# Mutating a minibinder against a CHRD domain-containing protein

The target, a CHRD domain-containing protein from Alphaproteobacteria, or possibly one domain of it: MVFAALVGATALAGCATVEETAVQATTTTYTAQLTGAQEVGGGDPDGSATAEVSVAKNLDRVCYNVHDIQGIGPITGAHIHRGAMGENGPPVITLEKAPEGGFQGCVGAPEWLQDAMKANFTDYYVNLHTGEYPNGAIRGQLGM

The starting minibinder, 87 residues long: SKEDILMFIEMLLDDHDFDEFDEDSEDFKKAREQFVWHMKQIYGAEDEDALLEFFKKIVKAKVSGTFDDDKIKDEIDKYLGPNYKKP

Computed backbone of the complex, before any changes:
């Protein structure tokens, strides 16, 4: 009875494991789907957007990209807030409008904020404010 | 708005344990850092010494059971300055 050594799989697992560990150690990216229905008390029913929020603890910053913004009026503000779904909470990060348009950039974020966002990411939301909806036009919680 | 600032203050007080006024406690130090950063970053507050004075007043009111929403809101302009950024 010849025992065939099937060790070919171990080399592939080793490479993938190292790269996956490095990504997990440096940056976590969350996605939010923004809609008016998620705003407490109601937002803009025509509005939608997608946001990516990247928490890069080793780089002491939070990066964001809000894109595919549709169905809302001129934007007067953009934030990440701390608040559970169905609740209002204070802003914790202001999203700056990029020179080329849109809301893409990074902000310096202290360790305590990054730790809190990673520990309880679904308790944070992205929203956009307009003149018609000063308390928020569209909103989405952070998700994986 | 002053309501957003008050909401942050209340969240901060709920996040930390202030059984007594103790500037050397870990909860006091952590909450102080979070308060100062938040007011500078979100509202553009410039006077860190004024922010620290305001934070001490807030915690003293919490510990003594005299925290009053309207009173705290009335003092925001004094400690953040009248021209703080309003998101």
């Amino acid at each position: 009875m010849v025992f065939a050594a099937l060790v070919g799989a171990t080399a592939l697992a080793g490479c993938a494991t190292v790269e996956e560990t490095a990504v997990q150690a440096t940056t976590t990216t969350y996605t939010a789907q923004l809609t008016g229905a998620q705003e407490v008390g109601g937002g803009d029913p025509d509005g939608s957007a997608t946001a990516e929020v990247s928490v890069a603890k080793n780089l002491d910053r939070v990066c964001y990209n809000v894109h595919d913004i549709q169905g809302i009026g001129p934007i007067t503000g953009a934030h990440i807030h701390r608040g559970a779904m169905g609740e209002n909470g204070p802003p914790v990060i202001t999203l700056e409008k990029a020179p080329e348009g849109g809301f893409q950039g990074c902000v310096g974020a202290p360790e305590w904020l990054q730790d809190a966002m990673k520990a309880n990411f679904t308790d944070y939301y992205v929203n956009l404010h307009t003149g018609e909806y000063p308390n928020g036009a569209i909103r989405g919680q952070l998700g994986m | 708005s002053k309501e957003d600032i008050l909401m942050f203050i209340e969240m901060l007080l709920d996040d930390h344990d202030f059984d007594e006024f103790d500037e050397d406690s870990e909860d006091f130090k952590k909450a102080r850092e979070q308060f100062v950063w938040h007011m500078k970053q979100i509202y553009g507050a410039e006077d860190e010494d004024a922010l620290l004075e305001f934070f001490k007043k807030i915690v003293k009111a919490k510990v003594s059971g005299t925290f009053d929403d309207d009173k705290i809101k009335d003092e925001i302009d004094k400690y953040l300055g009248p021209n703080y950024k309003k998101p």

The site ran from the target's Gly89–Pro91 loop, along strand residues Val92 and Ile93, to a hydrophobic patch of Pro110, Trp112 and Leu113. Binder helix 1 covered the loop and the target's nearby Arg82, while helix 2 lay against the strand and the patch. All structures and outcomes here came from prediction, not experiment. Each mutant was made from, and compared with, the best design so far, called the baseline.

## F8H/E33Y

F8H/E33Y left predicted binding essentially unchanged. Binder His8 stayed on target Pro90, reached Val92 and hydrogen-bonded to the Pro91 backbone. Binder Tyr33 settled against target Trp112, which the glutamate had only grazed. The added contacts brought no evident benefit, and the starting design remained the baseline.

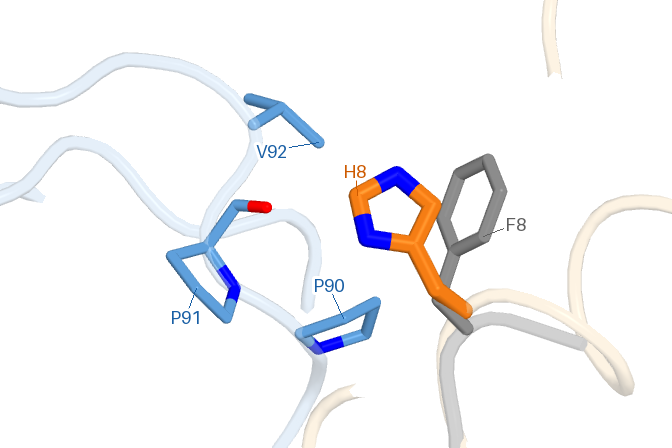
F8H near target Pro90, Pro91 and Val92, with the old side chain gray, the new one orange and target residues blue. These views use one predicted model apiece and draw its polar contacts as dashes; a bond that most other predictions lack is treated as absent in the text.

## D4E/D15F

D4E/D15F was expected to be a much weaker binder. Binder Asp4 had rested on target Pro91, and binder Asp15 had formed a salt bridge with target Arg82. Phenylalanine cannot pair with a charge, but neither new residue could be placed reliably, so the cause stayed uncertain.

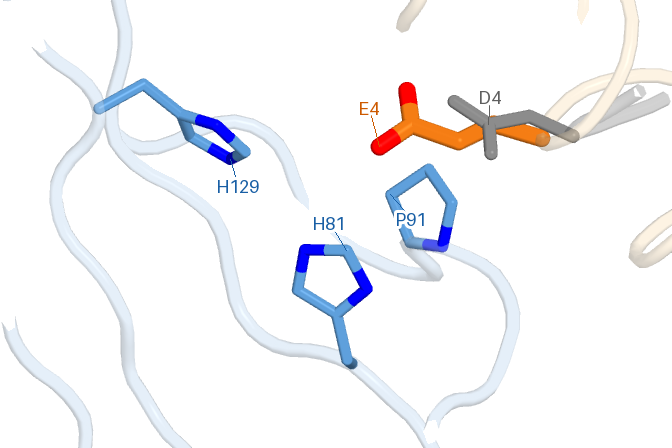
D4E beside target His81, Pro91 and His129.

## D4W/Y43W

With D4W/Y43W, the modelled interface improved. Where binder Asp4 had met only target Pro91, Trp4 also spread over the target's His79, His81 and His129. Binder Trp43 turned a marginal contact with target Pro91 into real packing. Broad indole rings plausibly suited these proline and histidine surfaces, though neither mutation was tested alone. Both entered the baseline.

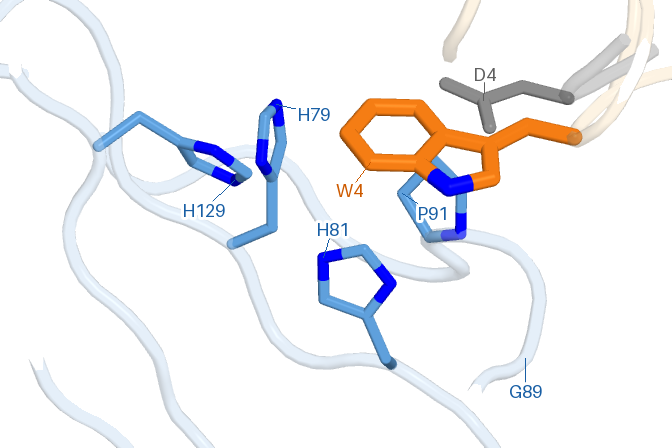
D4W among target His79, His81, Pro91 and His129.

## M11P/H38N

M11P/H38N sharply reduced predicted binding. Binder Met11 had lain across target Arg82 and Pro90, whereas proline held no lasting contact and may have distorted helix 1. A new hydrogen bond from binder Asn38 to the target's Pro91 backbone did not compensate.

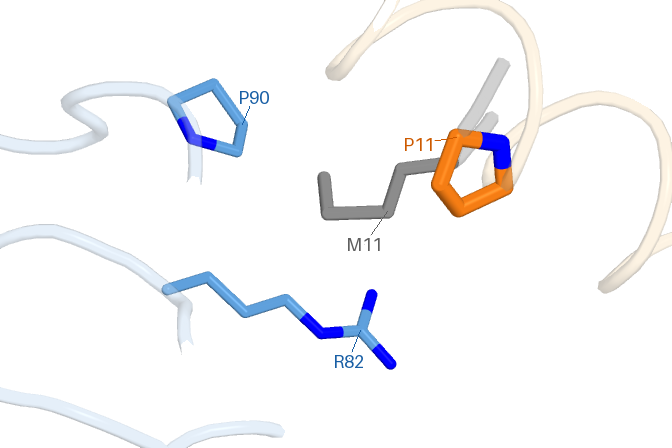
M11P beside target Arg82 and Pro90.

## M7Y/D15A

M7Y/D15A was far less likely to bind, by the model. It replaced binder Met7, which had followed the target's Asn88–Pro90 loop, and removed the charge facing target Arg82. The new residues' positions were too uncertain to show which change mattered.

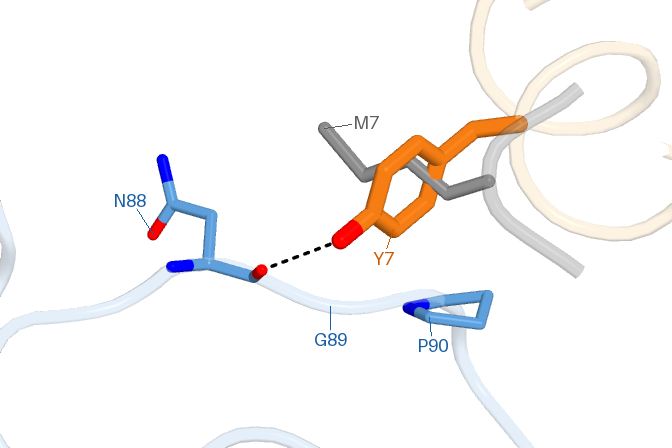
M7Y at target Asn88, Gly89 and Pro90.

## W4N/M11E

The modelled interaction got much weaker with W4N/M11E. Binder Asn4 kept target Pro91 but lost the histidines, while binder Glu11 stayed on target Pro90 and formed a salt bridge with Arg82. The charge pair was apparently a poor exchange for large nonpolar side chains.

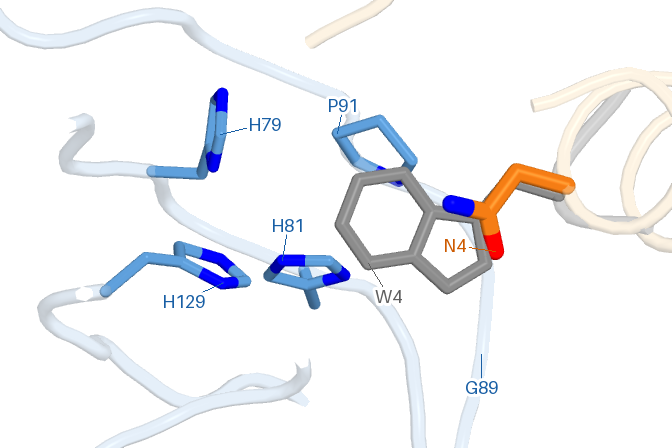
W4N among target His79, His81, Pro91 and His129.

## F8I/Q34E

F8I/Q34E made the modelled interface deteriorate badly. Binder Ile8 still met target Pro90, binder Glu34 still met target Trp112, and the binder's His38 even gained packing. The contacts did not explain the loss.

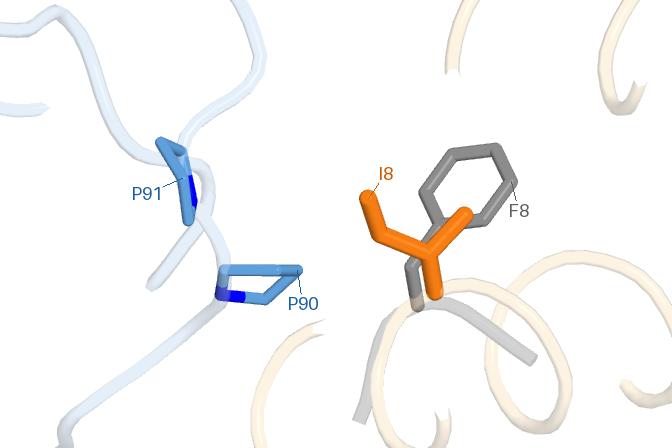
F8I next to target Pro90 and Pro91.

## D15E/H38M

Predicted binding fell steeply with D15E/H38M. Binder Glu15 preserved the salt bridge to target Arg82. Binder Met38 leaned on target Val92 and Trp112, where histidine had merely brushed Pro91. The longer side chains may have fitted less comfortably, but the contacts revealed no clear defect.

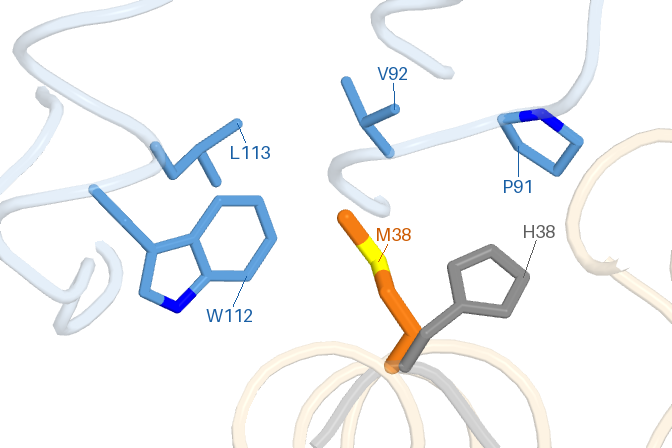
H38M amid target Pro91, Val92, Trp112 and Leu113.

## Q34K/I42D

Q34K/I42D was expected to be a weaker binder. Binder Lys34 remained on target Trp112. Binder Asp42 kept target Val92 but traded Pro91 and Ile93 for hydrogen bonds to the Thr94 side chain and backbone. Placing a carboxylate on that nonpolar surface probably cost more than the bonds returned.

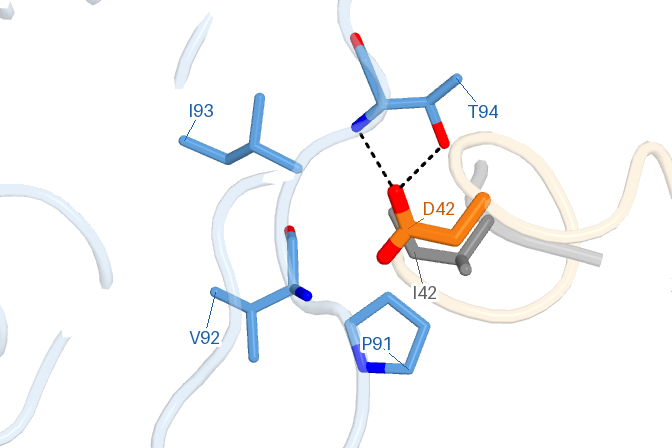
I42D along target Pro91 to Thr94.

## W4E/W37Y

W4E/W37Y greatly weakened the modelled interaction. Binder Glu4 retained only target Pro91. Binder Tyr37 held target Pro110 and Trp112 and hydrogen-bonded to the Gly108 backbone, but lost Leu113. Both helices gave up aromatic surface, a likely reason for the decline.

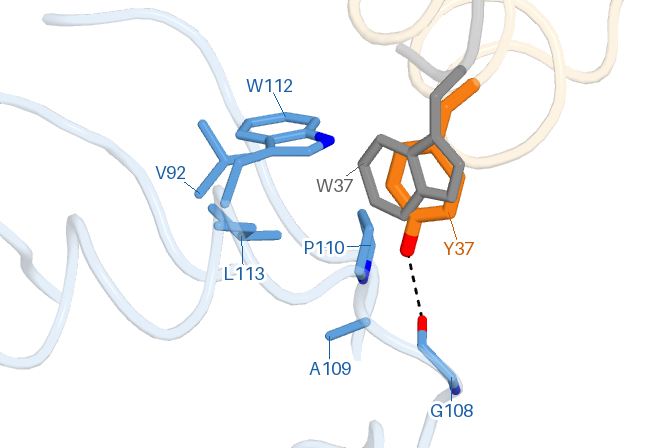
W37Y facing target Gly108, Pro110, Trp112 and Leu113.

## H38T/I42V

H38T/I42V improved predicted binding. Binder Val42 kept isoleucine's packing on target Pro91, Val92 and Ile93, and its backbone gained a hydrogen bond to Thr94. Binder Thr38 only skimmed the target, but binder Gln41 now engaged target Ile93 and the Thr94 backbone. The smaller side chains may have let helix 2 seat closer to the strand. Both were carried into the baseline.

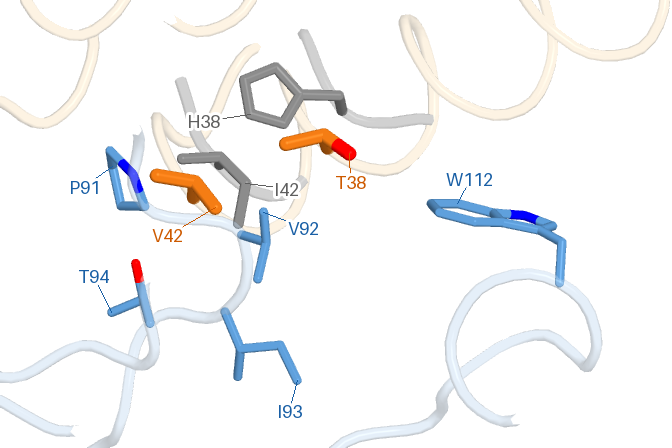
I42V and H38T with target Pro91 to Thr94 and Trp112.

## M7E/Q34R

By the model, M7E/Q34R was much less likely to bind. Binder Glu7 kept target Pro90 but let go of Asn88 and Gly89, while binder Arg34 stayed against target Trp112. Uncovering the loop was a plausible cause, though the arginine could have contributed.

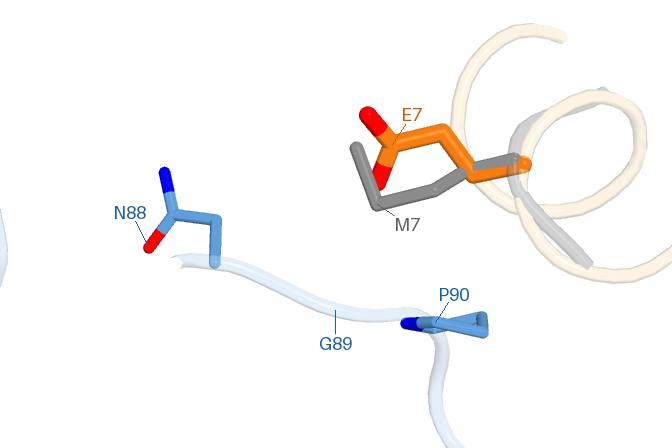
M7E at target Asn88, Gly89 and Pro90.

## M11Y/Q41H

The modelled interaction stayed about level with M11Y/Q41H. Binder Tyr11 preserved methionine's packing and added a hydrogen bond to the target's Asn88 backbone. Binder His41 still bonded to the target's Thr94 backbone, but binder Val42 lost its hold on target Ile93 and Thr94. Gains and losses perhaps cancelled, and the baseline stood.

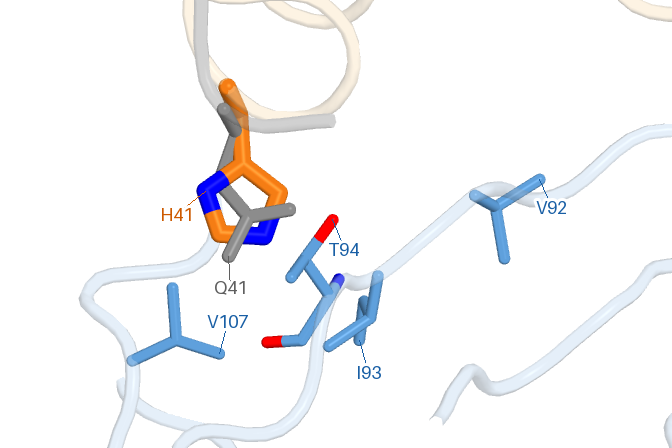
Q41H near target Ile93, Thr94 and Val107.

## D15Q/Q34K

D15Q/Q34K made no appreciable difference to predicted binding and was not kept. Binder Gln15 scarcely reached target Arg82, suggesting that the salt bridge was dispensable here. Binder Lys34 again lay on target Trp112, and its tolerance pointed to I42D as the likelier liability in Q34K/I42D.

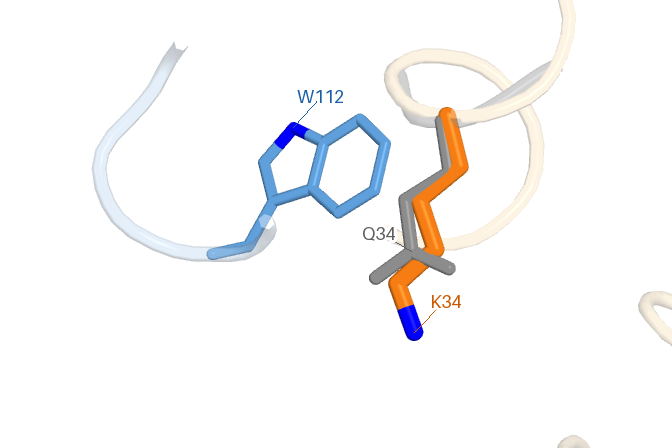
Q34K beside target Trp112.

## Q34Y/T38M

With Q34Y/T38M, the modelled interface deteriorated severely. Binder Tyr34 added target Pro110 and binder Met38 pressed on target Val92. However, binder Glu33 and Trp37 lost target Trp112, and binder Gln41 lost target Ile93. The extra bulk seemed to displace useful neighbours.

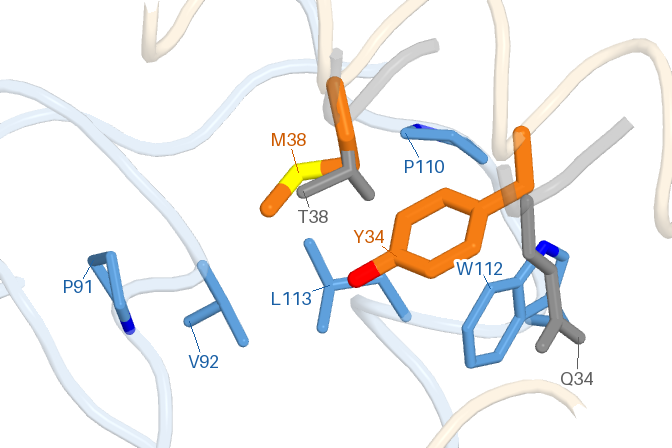
Q34Y and T38M with target Val92, Pro110 and Trp112.

## M7R/Q34R

M7R/Q34R reduced predicted binding. Binder Arg7 made only glancing contact with the loop that methionine had covered. Binder Arg34 kept target Trp112 but came near target Arg82, where the like charges may have repelled. The loss was milder than with M7E/Q34R, suggesting that position 7 tolerated arginine better than glutamate.

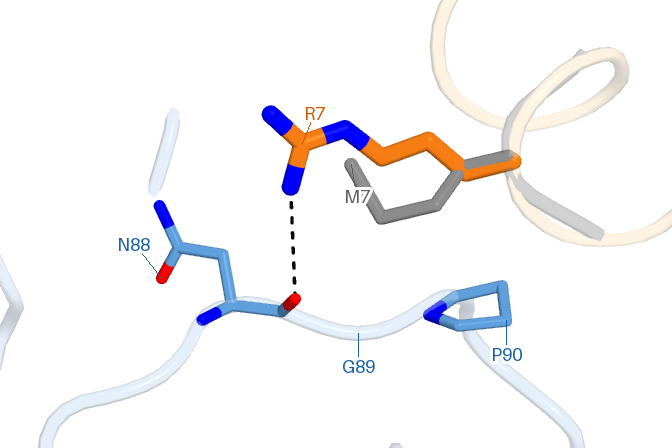
M7R at target Asn88, Gly89 and Pro90.

## Q41F/P87A

Q41F/P87A was less likely to bind, according to the model. Binder Phe41 hardly reached target Thr94, losing glutamine's hydrogen bond there and its packing on Ile93 and Val107. At the binder's C-terminus, Ala87 lost proline's contact with target His79. Either change could have been responsible.

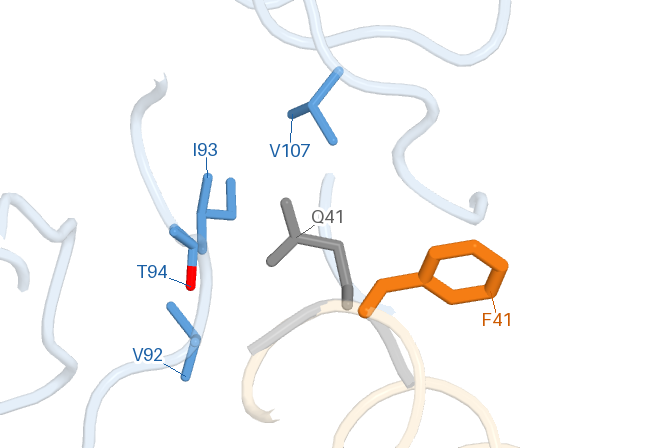
Q41F near target Ile93, Thr94 and Val107.

## Q41A/V42A

Q41A/V42A was expected to be a far weaker binder. Both alanines hydrogen-bonded to target Thr94 through their backbones, but binder residue 41 lost its side-chain packing and residue 42 no longer reached target Ile93. Hydrogen bonds apparently could not stand in for side chains covering the strand.

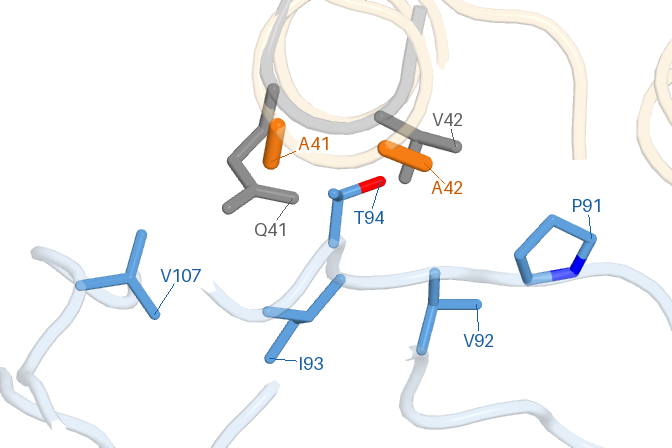
V42A and Q41A along target Pro91 to Thr94 and Val107.

## The final design: D4W/H38T/I42V/Y43W

The best design carried D4W/Y43W and H38T/I42V: SKEWILMFIEMLLDDHDFDEFDEDSEDFKKAREQFVWTMKQVWGAEDEDALLEFFKKIVKAKVSGTFDDDKIKDEIDKYLGPNYKKP

It was expected to be a much stronger binder than the starting design, and its interface was modelled with confidence.

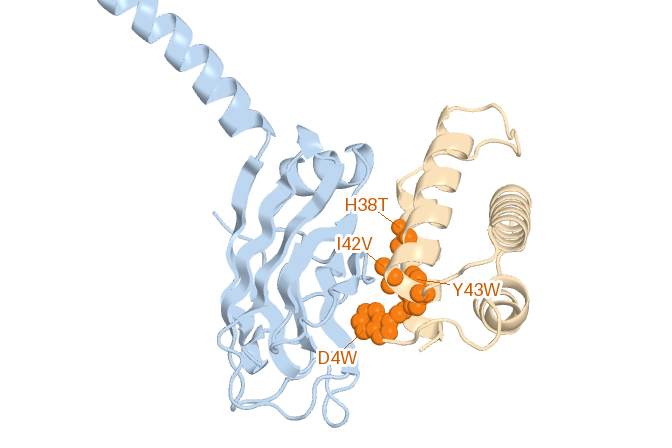
The final complex, with the target pale blue, the binder pale orange and side chains that differ from the start as orange spheres.

## What this target wants from a binder

On helix 1, the predictions favored broad, largely nonpolar cover for the target's Asn88–Pro91 loop. Binder Trp4 spanned that loop and reached target His81 and Asn135, supported by the binder's flexible Met7, aromatic Phe8 and Met11. Histidine at 8 and tyrosine at 11 were tolerated, as was glutamine in place of the salt-bridging Asp15.

On helix 2, they favored binder Trp37 on the target's Pro110, Trp112 and Leu113 patch, and binder Trp43 on target Pro91. The target strand was best matched by a small residue at binder position 38, a side chain that both packs and hydrogen-bonds at 41, and a compact branched hydrophobe at 42.

The predictions argued against small polar residues at binder position 4, charge at 7 or 42, proline within helix 1, arginine at 34, methionine at 38, and alanines at 41 and 42. Because mutations came in pairs, these preferences remain inferences. In general, a new hydrogen bond or salt bridge did not improve predicted binding when existing packing was lost alongside it.